The binder covers a surface of a PASTA domain-containing protein from Propionibacteriales where a short helix lies beside an exposed strand. Nonpolar side chains fill the middle of this patch, and lysines and arginines ring it. Every structure and binding effect described here is computed, and none has been measured.

Target sequence: MLVPHVTGLALSQAIKRLRARGLRVGTVSKRPSARSRGTVLVQSNRTGSKLKSGSSVSLAIAAPLPIVPNTIGDNRFASQRELRRAGFSVRTTKHQTSSARAGTVIDQAPNGGNRARPGATVTITLAVKPPAPPPPTQENNCTPGYSPCLPPAPDYDCAGGSGDGPAYADGPIYITGSDPYDLDADADGVACE

Starting binder: DYNIELSPDEMLEAYVKAIDDPKELKRLKKEFKEIKKNYDEDSPEGKKAFKDLFDQMQDVAAQ

Structure prediction before any mutation:
Amino acid sequence: MLVPHVTGLALSQAIKRLRARGLRVGTVSKRPSARSRGTVLVQSNRTGSKLKSGSSVSLAIAAPLPIVPNTIGDNRFASQRELRRAGFSVRTTKHQTSSARAGTVIDQAPNGGNRARPGATVTITLAVKPPAPPPPTQENNCTPGYSPCLPPAPDYDCAGGSGDGPAYADGPIYITGSDPYDLDADADGVACE
Amino acid sequence: DYNIELSPDEMLEAYVKAIDDPKELKRLKKEFKEIKKNYDEDSPEGKKAFKDLFDQMQDVAAQ
């Protein structure tokens, strides 16, 4: 019996075609795919192969791509567990904010409800509290727009950077207004990090 | 190696579409319900009972 071509068929059509050739369907498995649900993706014996009458041909069919769970508002461990249980890899990033409880997922990419391939990376963003400002080391002589206090100087560069000063700021420095020393080059609200 | 075996319900859905005889469909669906009622589908006995049913459904689809 020659094995017919059954990839691309709906499973019901593949069953009928195999049986019309005196062959049987063996095991049927599913594989996540962008193809229509139930489409045969793989056949275990190539088209034109010779098999004995009554031999089985195993098939893999398309299943829908899994849905990414929504984990916005969860703690990190619950989010990671849920995403990994759904078959995804998890990358974690952090965003300093006081508008959400620390350790809470505040953003997710791809968003919940989207479909993605098994093993795809889902990036979650965790809220992290900004560090408390250091106590002032002297009287209140602070450049406006920075936290912690940045005493006035002719110019500042980040400590450990390539700048030549004359003053150096140890990070992180939070921008609370203007940035007169231009310390926040990427404009993310935190300098010298 | 991302292949996941179909559940018995998924297999029934697929094989029902291949069977044209409504009397055979009704009989085989009734047998499916009896197997689900009487067996744990994850047990070796349940897996064998479902496999035997689906082999029978293939034979009916060929008629």
């Amino acid at each position: 019996m020659l094995v017919p071509h059954v990839t691309g068929l709906a499973l019901s059509q593949a069953i009928k075609r195999l049986r019309a050739r005196g062959l049987r369907v063996g095991t049927v498995s599913k594989r996540p795919s962008a193809r229509s649900r139930g489409t045969v993706l793989v056949q275990s014996n190539r088209t034109g192969s010779k098999l004995k009458s009554g031999s089985s041909v195993s098939l893999a069919i398309a299943a829908p791509l899994p849905i990414v769970p929504n984990t916005i508002g969860d703690n990190r461990f619950a989010s990671q567990r849920e995403l990994r249980r759904a078959g995804f890899s998890v990358r974690t990033t952090k965003h300093q904010t006081s508008s959400a409880r620390a350790g809470t997922v505040i953003d997710q990419a791809p968003n919940g409800g989207n479909r993605a391939r098994p093993g795809a990376t889902v990036t979650i963003t965790l809220a992290v509290k900004p560090p408390a400002p250091p106590p002032p080391t002297q009287e209140n002589n602070c450049t406006p727009g920075y936290s912690p206090c940045l005493p006035p100087a002719p110019d500042y560069d980040c400590a450990g950077g390539s700048g030549d000063g004359p003053a150096y700021a140890d990070g992180p420095i939070y921008i609370t207004g203007s940035d007169p020393y231009d310390l926040d080059a990427d404009a993310d609200g935190v300098a010298c990090e | 190696d991302y292949n996941i075996e179909l559940s018995p319900d998924e297999m029934l859905e697929a094989y029902v579409k291949a069977i044209d005889d409504p009397k055979e469909l009704k009989r085989l669906k009734k047998e499916f319900k009896e197997i689900k009622k009487n067996y744990d589908e994850d047990s070796p006995e349940g897996k064998k009972a479902f496999k035997d049913l689906f082999d029978q459904m293939q034979d009916v689809a060929a008629q």

At the start, the binder's N-terminal loop follows the target strand from Val28 to Arg31. Its helix 1 covers target Leu11, Ser12 and Ile15, and its helix 3 faces target Arg19 and Arg24. Each variant is built on the current lead, initially this design, and compared with it. All substitutions are in the binder.

## Variant 1: D20E

D20E is predicted to be tolerated, and the lead stays. Binder Asp20, in the loop after helix 1, forms a salt bridge with target Lys16, as does the longer glutamate. The flexible lysine can probably reach either acid.

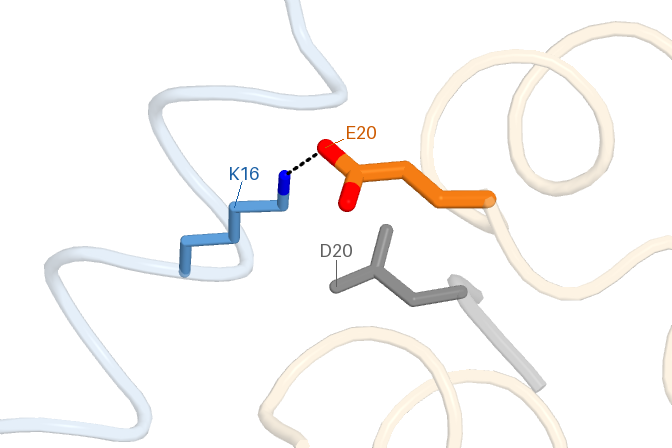
D20E beside target Lys16, with the old side chain gray, the new one orange and target residues blue, as in all close-ups. The close-ups each come from a single predicted structure, whose polar contacts are dashed; some don't hold up in repeat predictions, and the text doesn't count them.

## Variant 2: A18Y

With A18Y, the binder is predicted to bind worse. Tyrosine in helix 1 rests against target Ser12 just as alanine does, so its ring finds no new partner, and binder Asp20 loses its bridge to target Lys16. The site may be too tight for such bulk.

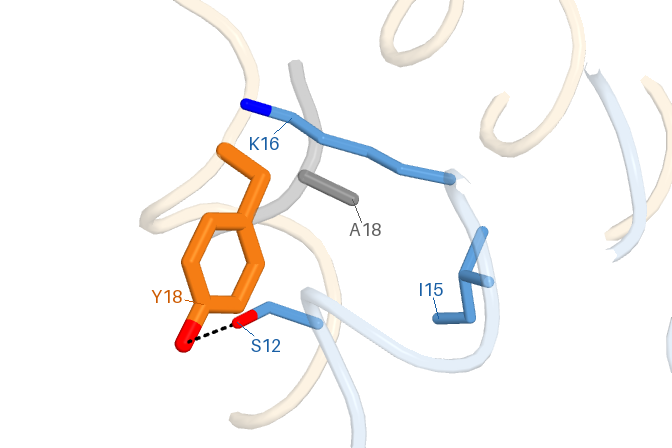
A18Y with target Ser12, Ile15 and Lys16.

## Variant 3: L6Q

L6Q is predicted to be severely damaging. Binder Leu6, in the N-terminal loop, nestles among target Val28, Ser29, Lys30 and Ile61, whereas the glutamine variant cannot be placed reliably on the target. Burying a polar amide against this largely nonpolar patch is probably costly.

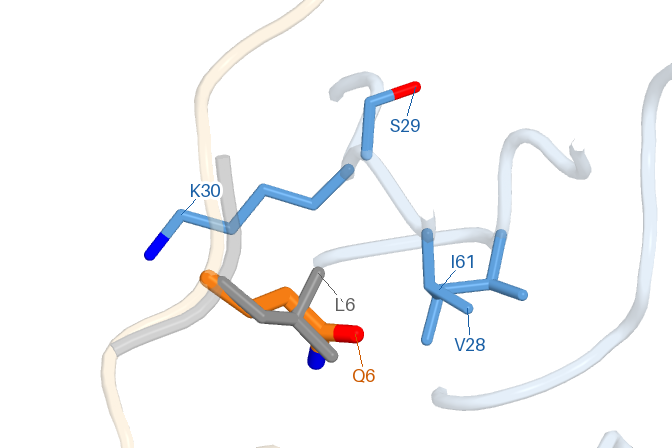
L6Q with target Val28, Ser29, Lys30 and Ile61.

## Variant 4: E10D

The modelled interaction gets weaker with E10D. Glu10, in binder helix 1, both lies against target Lys30 and pairs with its charge. Aspartate keeps the salt bridge but loses the packing, suggesting that length matters here as well as charge.

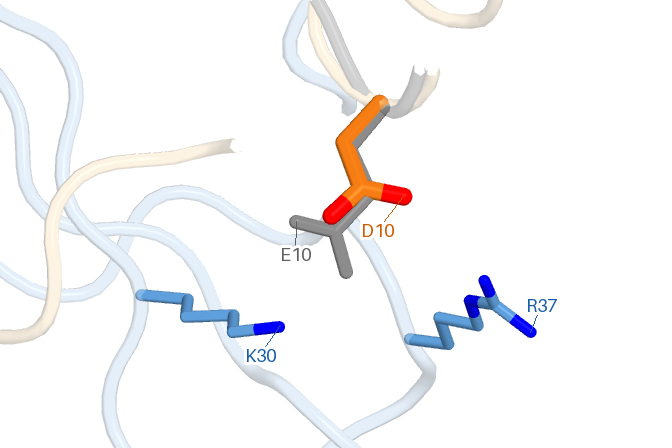
E10D with target Lys30 and Arg37.

## Variant 5: L6V, A14V, D59E

Together, L6V, A14V and D59E are predicted to bind far worse, with no dependable binding arrangement. In the lead, binder Leu6 sits on the target strand, Ala14 touches target Leu11, and Asp59 pairs with target Arg19 and Arg24. Valine may be too short to replace leucine, and its branching suits helix 1 poorly, but no substitution can be blamed individually.

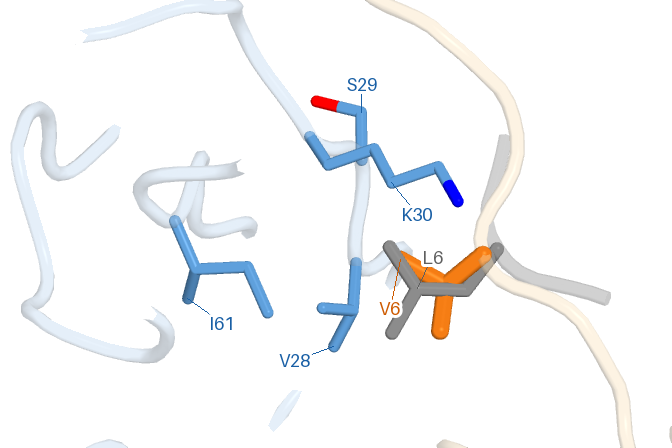
L6V with target Val28, Ser29, Lys30 and Ile61.

## Variant 6: M11F

M11F leaves predicted binding about the same and is not kept. Methionine and phenylalanine both cover target Val28 from helix 1, so either nonpolar shape seems adequate.

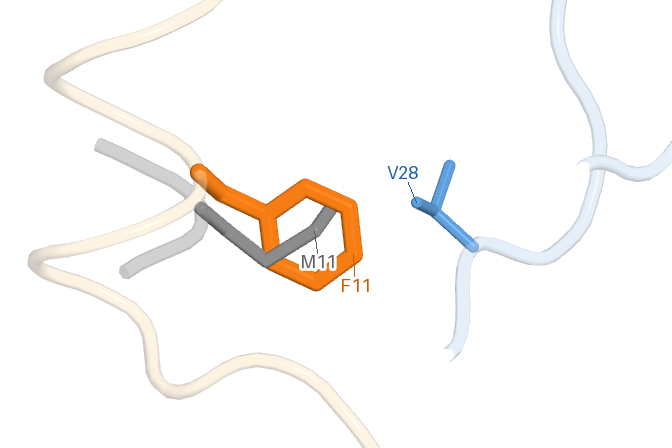
M11F beside target Val28.

## Variant 7: E10M

For E10M, the modelled interaction gets much weaker, and the binder's placement becomes uncertain. Methionine has the length to lie along target Lys30 but cannot form glutamate's salt bridge. Taken with E10D, this suggests that the charge matters more than the packing in this arrangement.

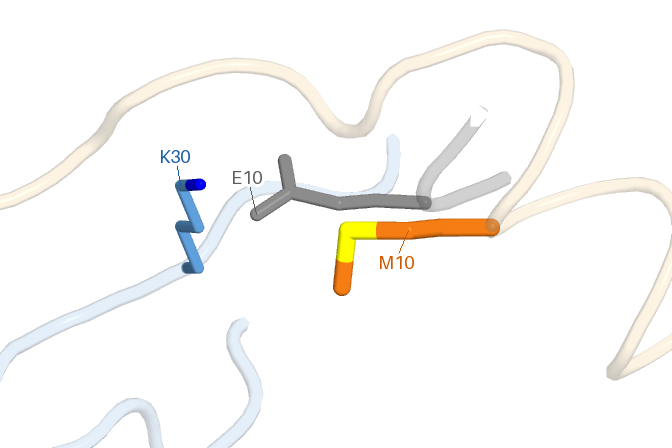
E10M beside target Lys30.

## Variant 8: E10K, D20Y

The pair E10K and D20Y is predicted to be highly damaging, and no convincing complex emerges. Both remove acids that pair with target lysines, Lys30 and Lys16 respectively. Putting a positive charge beside Lys30 could be enough to explain the loss, though the effects are not separated.

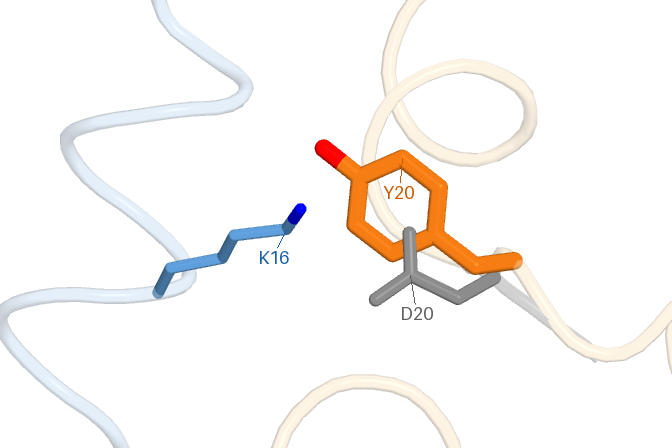
D20Y near target Lys16, with the variant laid onto the earlier design's pose.

## Variant 9: E5L, A18S, Q58K

A binder carrying E5L, A18S and Q58K is predicted to bind much worse, without a trustworthy position on the target. In the lead, binder Glu5 only grazes the target strand, Ala18 touches target Ser12, and Gln58 in helix 3 hydrogen-bonds to the backbone of target Val25. Lysine at 58 may disrupt that bond and repel nearby arginines, but the other substitutions could contribute.

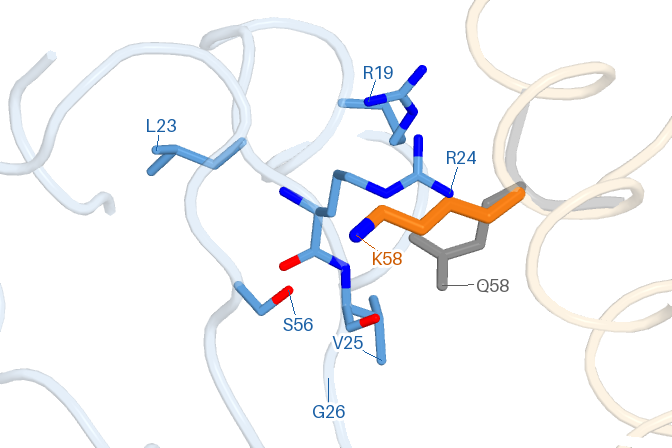
Q58K near target Arg19, Arg24 and Val25, with the variant laid onto the earlier design's pose.

## Variant 10: E5R, A18G

Combining E5R and A18G is predicted to be advantageous, and this becomes the current lead. Binder Arg5, like the glutamate before it, only skims the target strand. Gly18 has less contact with target Ser12 than alanine had, and binder Asp20 loses its bridge to target Lys16. These contacts do not explain the gain, but they suggest that this bridge is dispensable.

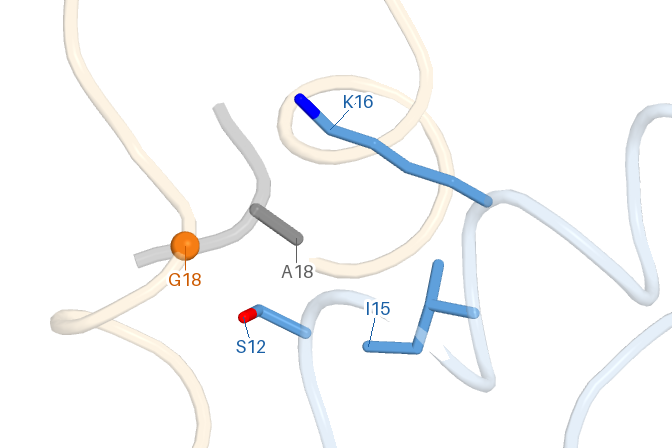
A18G with target Ser12, Ile15 and Lys16.

## Variant 11: N3H, Q58D, D59Y

With N3H, Q58D and D59Y, the modelled interaction gets weaker. Binder His3 retains asparagine's hydrogen bond to target Arg31. Asp58 gives up glutamine's bond to the target Val25 backbone and pairs with target Arg19, while Tyr59 loses aspartate's salt bridges and finds no lasting partner. The binder shifts, and its Glu13 separates from target Arg37. Moving the acid along helix 3 apparently does not make up for these losses.

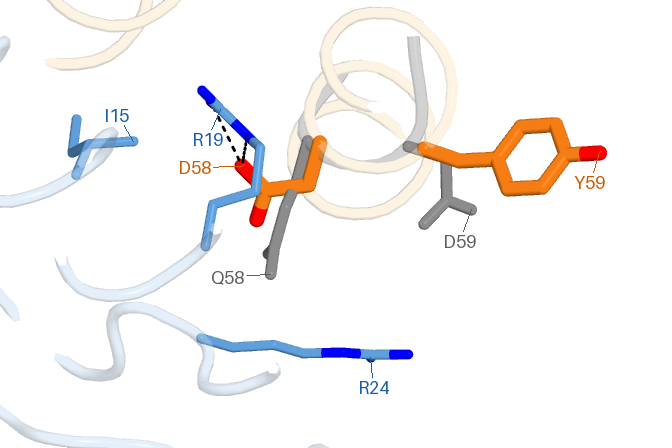
Q58D and D59Y with target Ile15, Arg19 and Arg24, the old binder laid onto the new pose.

## Variant 12: E10R, E13D, D55Q

E10R, E13D and D55Q are predicted to be tolerated as a set, and the lead is unchanged. The binder's salt bridges to target Lys30, Arg37 and Arg24, respectively, all disappear. It docks differently, with Gln55 against target Arg85, so the result does not show that these acids are expendable in the original arrangement.

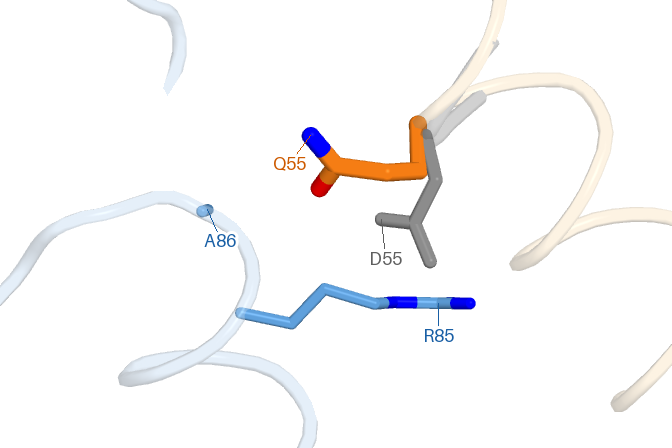
D55Q with target Arg85 and Ala86, the old binder laid onto the new pose.

## Variant 13: N3F, Y15F, D59E

The variant with N3F, Y15F and D59E is predicted to bind better and takes over as the current lead. Binder Phe3 trades asparagine's hydrogen bond to target Arg31 for packing against Arg31, Val42 and Ala60. Binder Phe15 keeps tyrosine's contacts with target Leu11, Ile15 and Val28 and also reaches Val25. Binder Glu59 holds target Arg19 but lets go of Arg24. Broader nonpolar coverage is a plausible cause, though no substitution is tested alone.

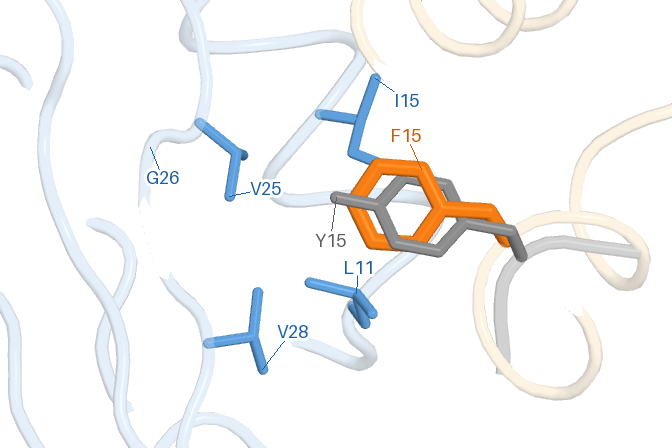
Y15F among target Leu11, Ile15, Val25, Gly26 and Val28.

## Variant 14: G18A

Restoring alanine through G18A makes little difference to predicted binding, so glycine stays. The methyl group meets target Ile15 and Lys16, where glycine merely brushes Ser12, and other contacts come and go. Either small residue seems to fit, so the earlier gain cannot simply be credited to glycine.

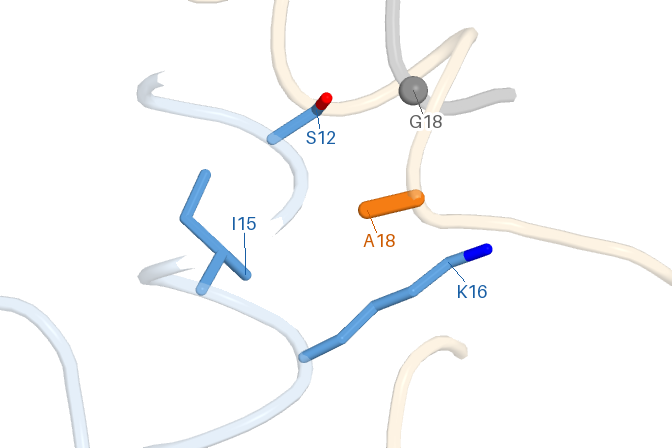
G18A with target Ser12, Ile15 and Lys16.

## Variant 15: D1Q, I4Q, M11L

D1Q, I4Q and M11L together are predicted to be very damaging. Binder Gln1 loses aspartate's salt bridge and packing with target Arg31. Gln4 preserves isoleucine's backbone hydrogen bond and packing with target Lys30, and Leu11 still covers target Val28. Binder Phe15 also slips off target Val25. The lost charge pair may contribute, but the contacts only partly account for so large a drop.

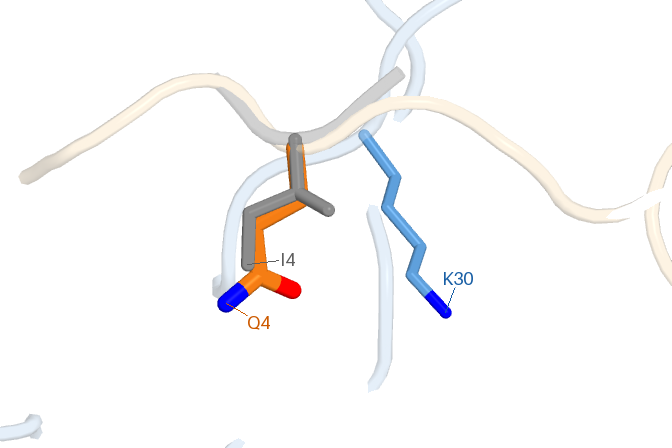
I4Q beside target Lys30.

## Variant 16: A14F

The modelled interaction gets stronger with A14F, which joins the current lead. Alanine in helix 1 hardly reaches target Leu11, whereas the ring spans target Leu11, Arg37, Gly38 and Ile61. Binder Leu6 also gains contact with Ile61. As the only substitution, phenylalanine earns the credit, probably by filling empty space beside the target's nonpolar patch.

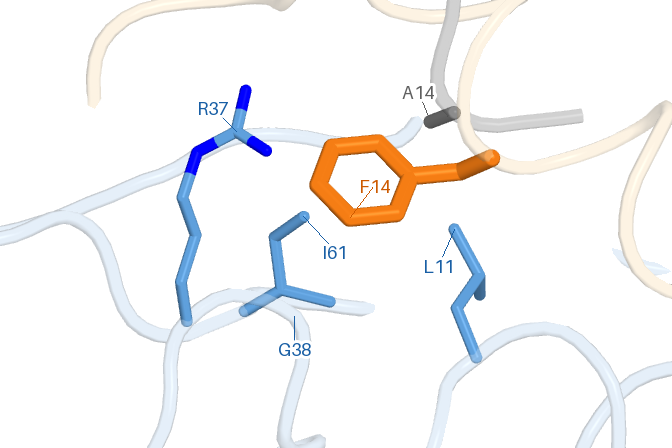
A14F among target Leu11, Arg37, Gly38 and Ile61.

## Variant 17: D20K, E59D

D20K with E59D is predicted to bind about as well as the lead and is not carried forward. Binder Asp20 is only marginally in contact with target Lys16, and lysine brings a like charge close to it. Binder Asp59 keeps the bridge to target Arg19 and regains Arg24. The effects may cancel, or both may be small.

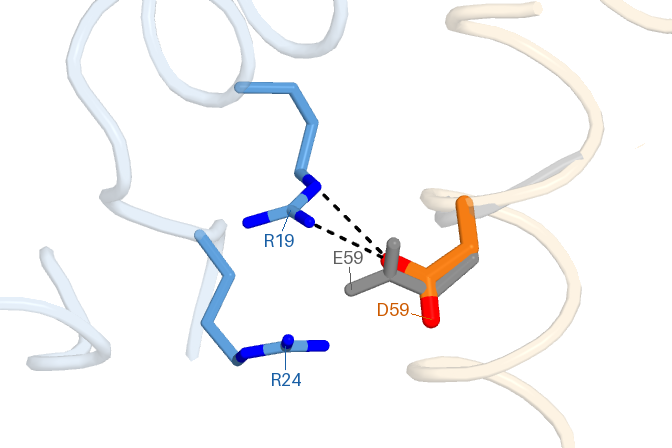
E59D with target Arg19 and Arg24.

## Variant 18: F3L, D21H, E59D

The combination of F3L, D21H and E59D is predicted to be tolerated, leaving the lead in place. Binder Leu3 lies against target Ser29 and Arg31, giving up phenylalanine's reach to Val42 and Ala60. Neither residue at loop position 21 engages the target consistently, and Asp59 still pairs with target Arg19. A ring at position 3 therefore seems optional.

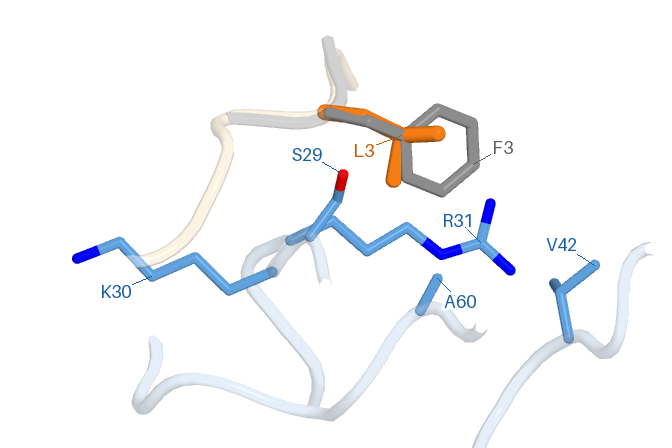
F3L with target Ser29, Lys30, Arg31, Val42 and Ala60.

## What the target wants

The best design overall is variant 16, which carries N3F, E5R, A14F, Y15F, A18G and D59E. It is predicted to bind far better than the start, and its interface is modelled with confidence.

Final binder: DYFIRLSPDEMLEFFVKGIDDPKELKRLKKEFKEIKKNYDEDSPEGKKAFKDLFDQMQEVAAQ

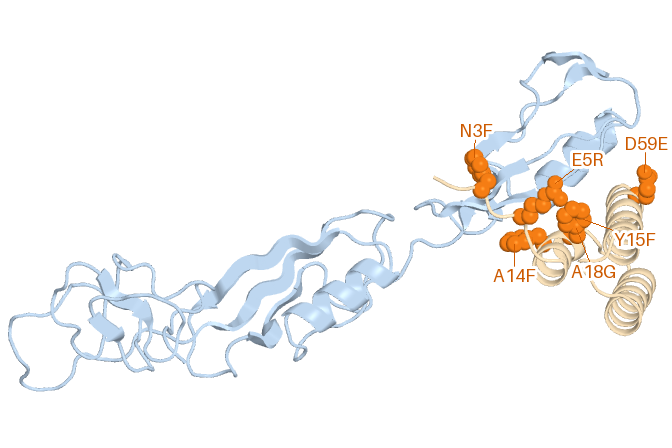
The final complex, with the target pale blue, the binder pale orange and side chains that differ from the start as orange spheres.

The predictions favor a nonpolar center: binder Leu6 on the target strand, methionine or phenylalanine at 11 over target Val28, and phenylalanines at 14 and 15 around target Leu11. Binder position 3 accepts phenylalanine or leucine, and the backbones of binder Ile4 and Leu6 hydrogen-bond to the strand.

Around this center, they favor acids facing the target's positive rim, most clearly binder Glu10 at target Lys30. Either acid at binder position 59 serves target Arg19. Binder Asp1, Glu13, Asp55 and Gln58 look worth keeping, although each is changed only alongside other substitutions, while position 20 appears permissive. The predictions argue against a polar residue at binder position 6, a shorter or uncharged side chain at 10, and a bulky one at 18, where alanine or glycine fits.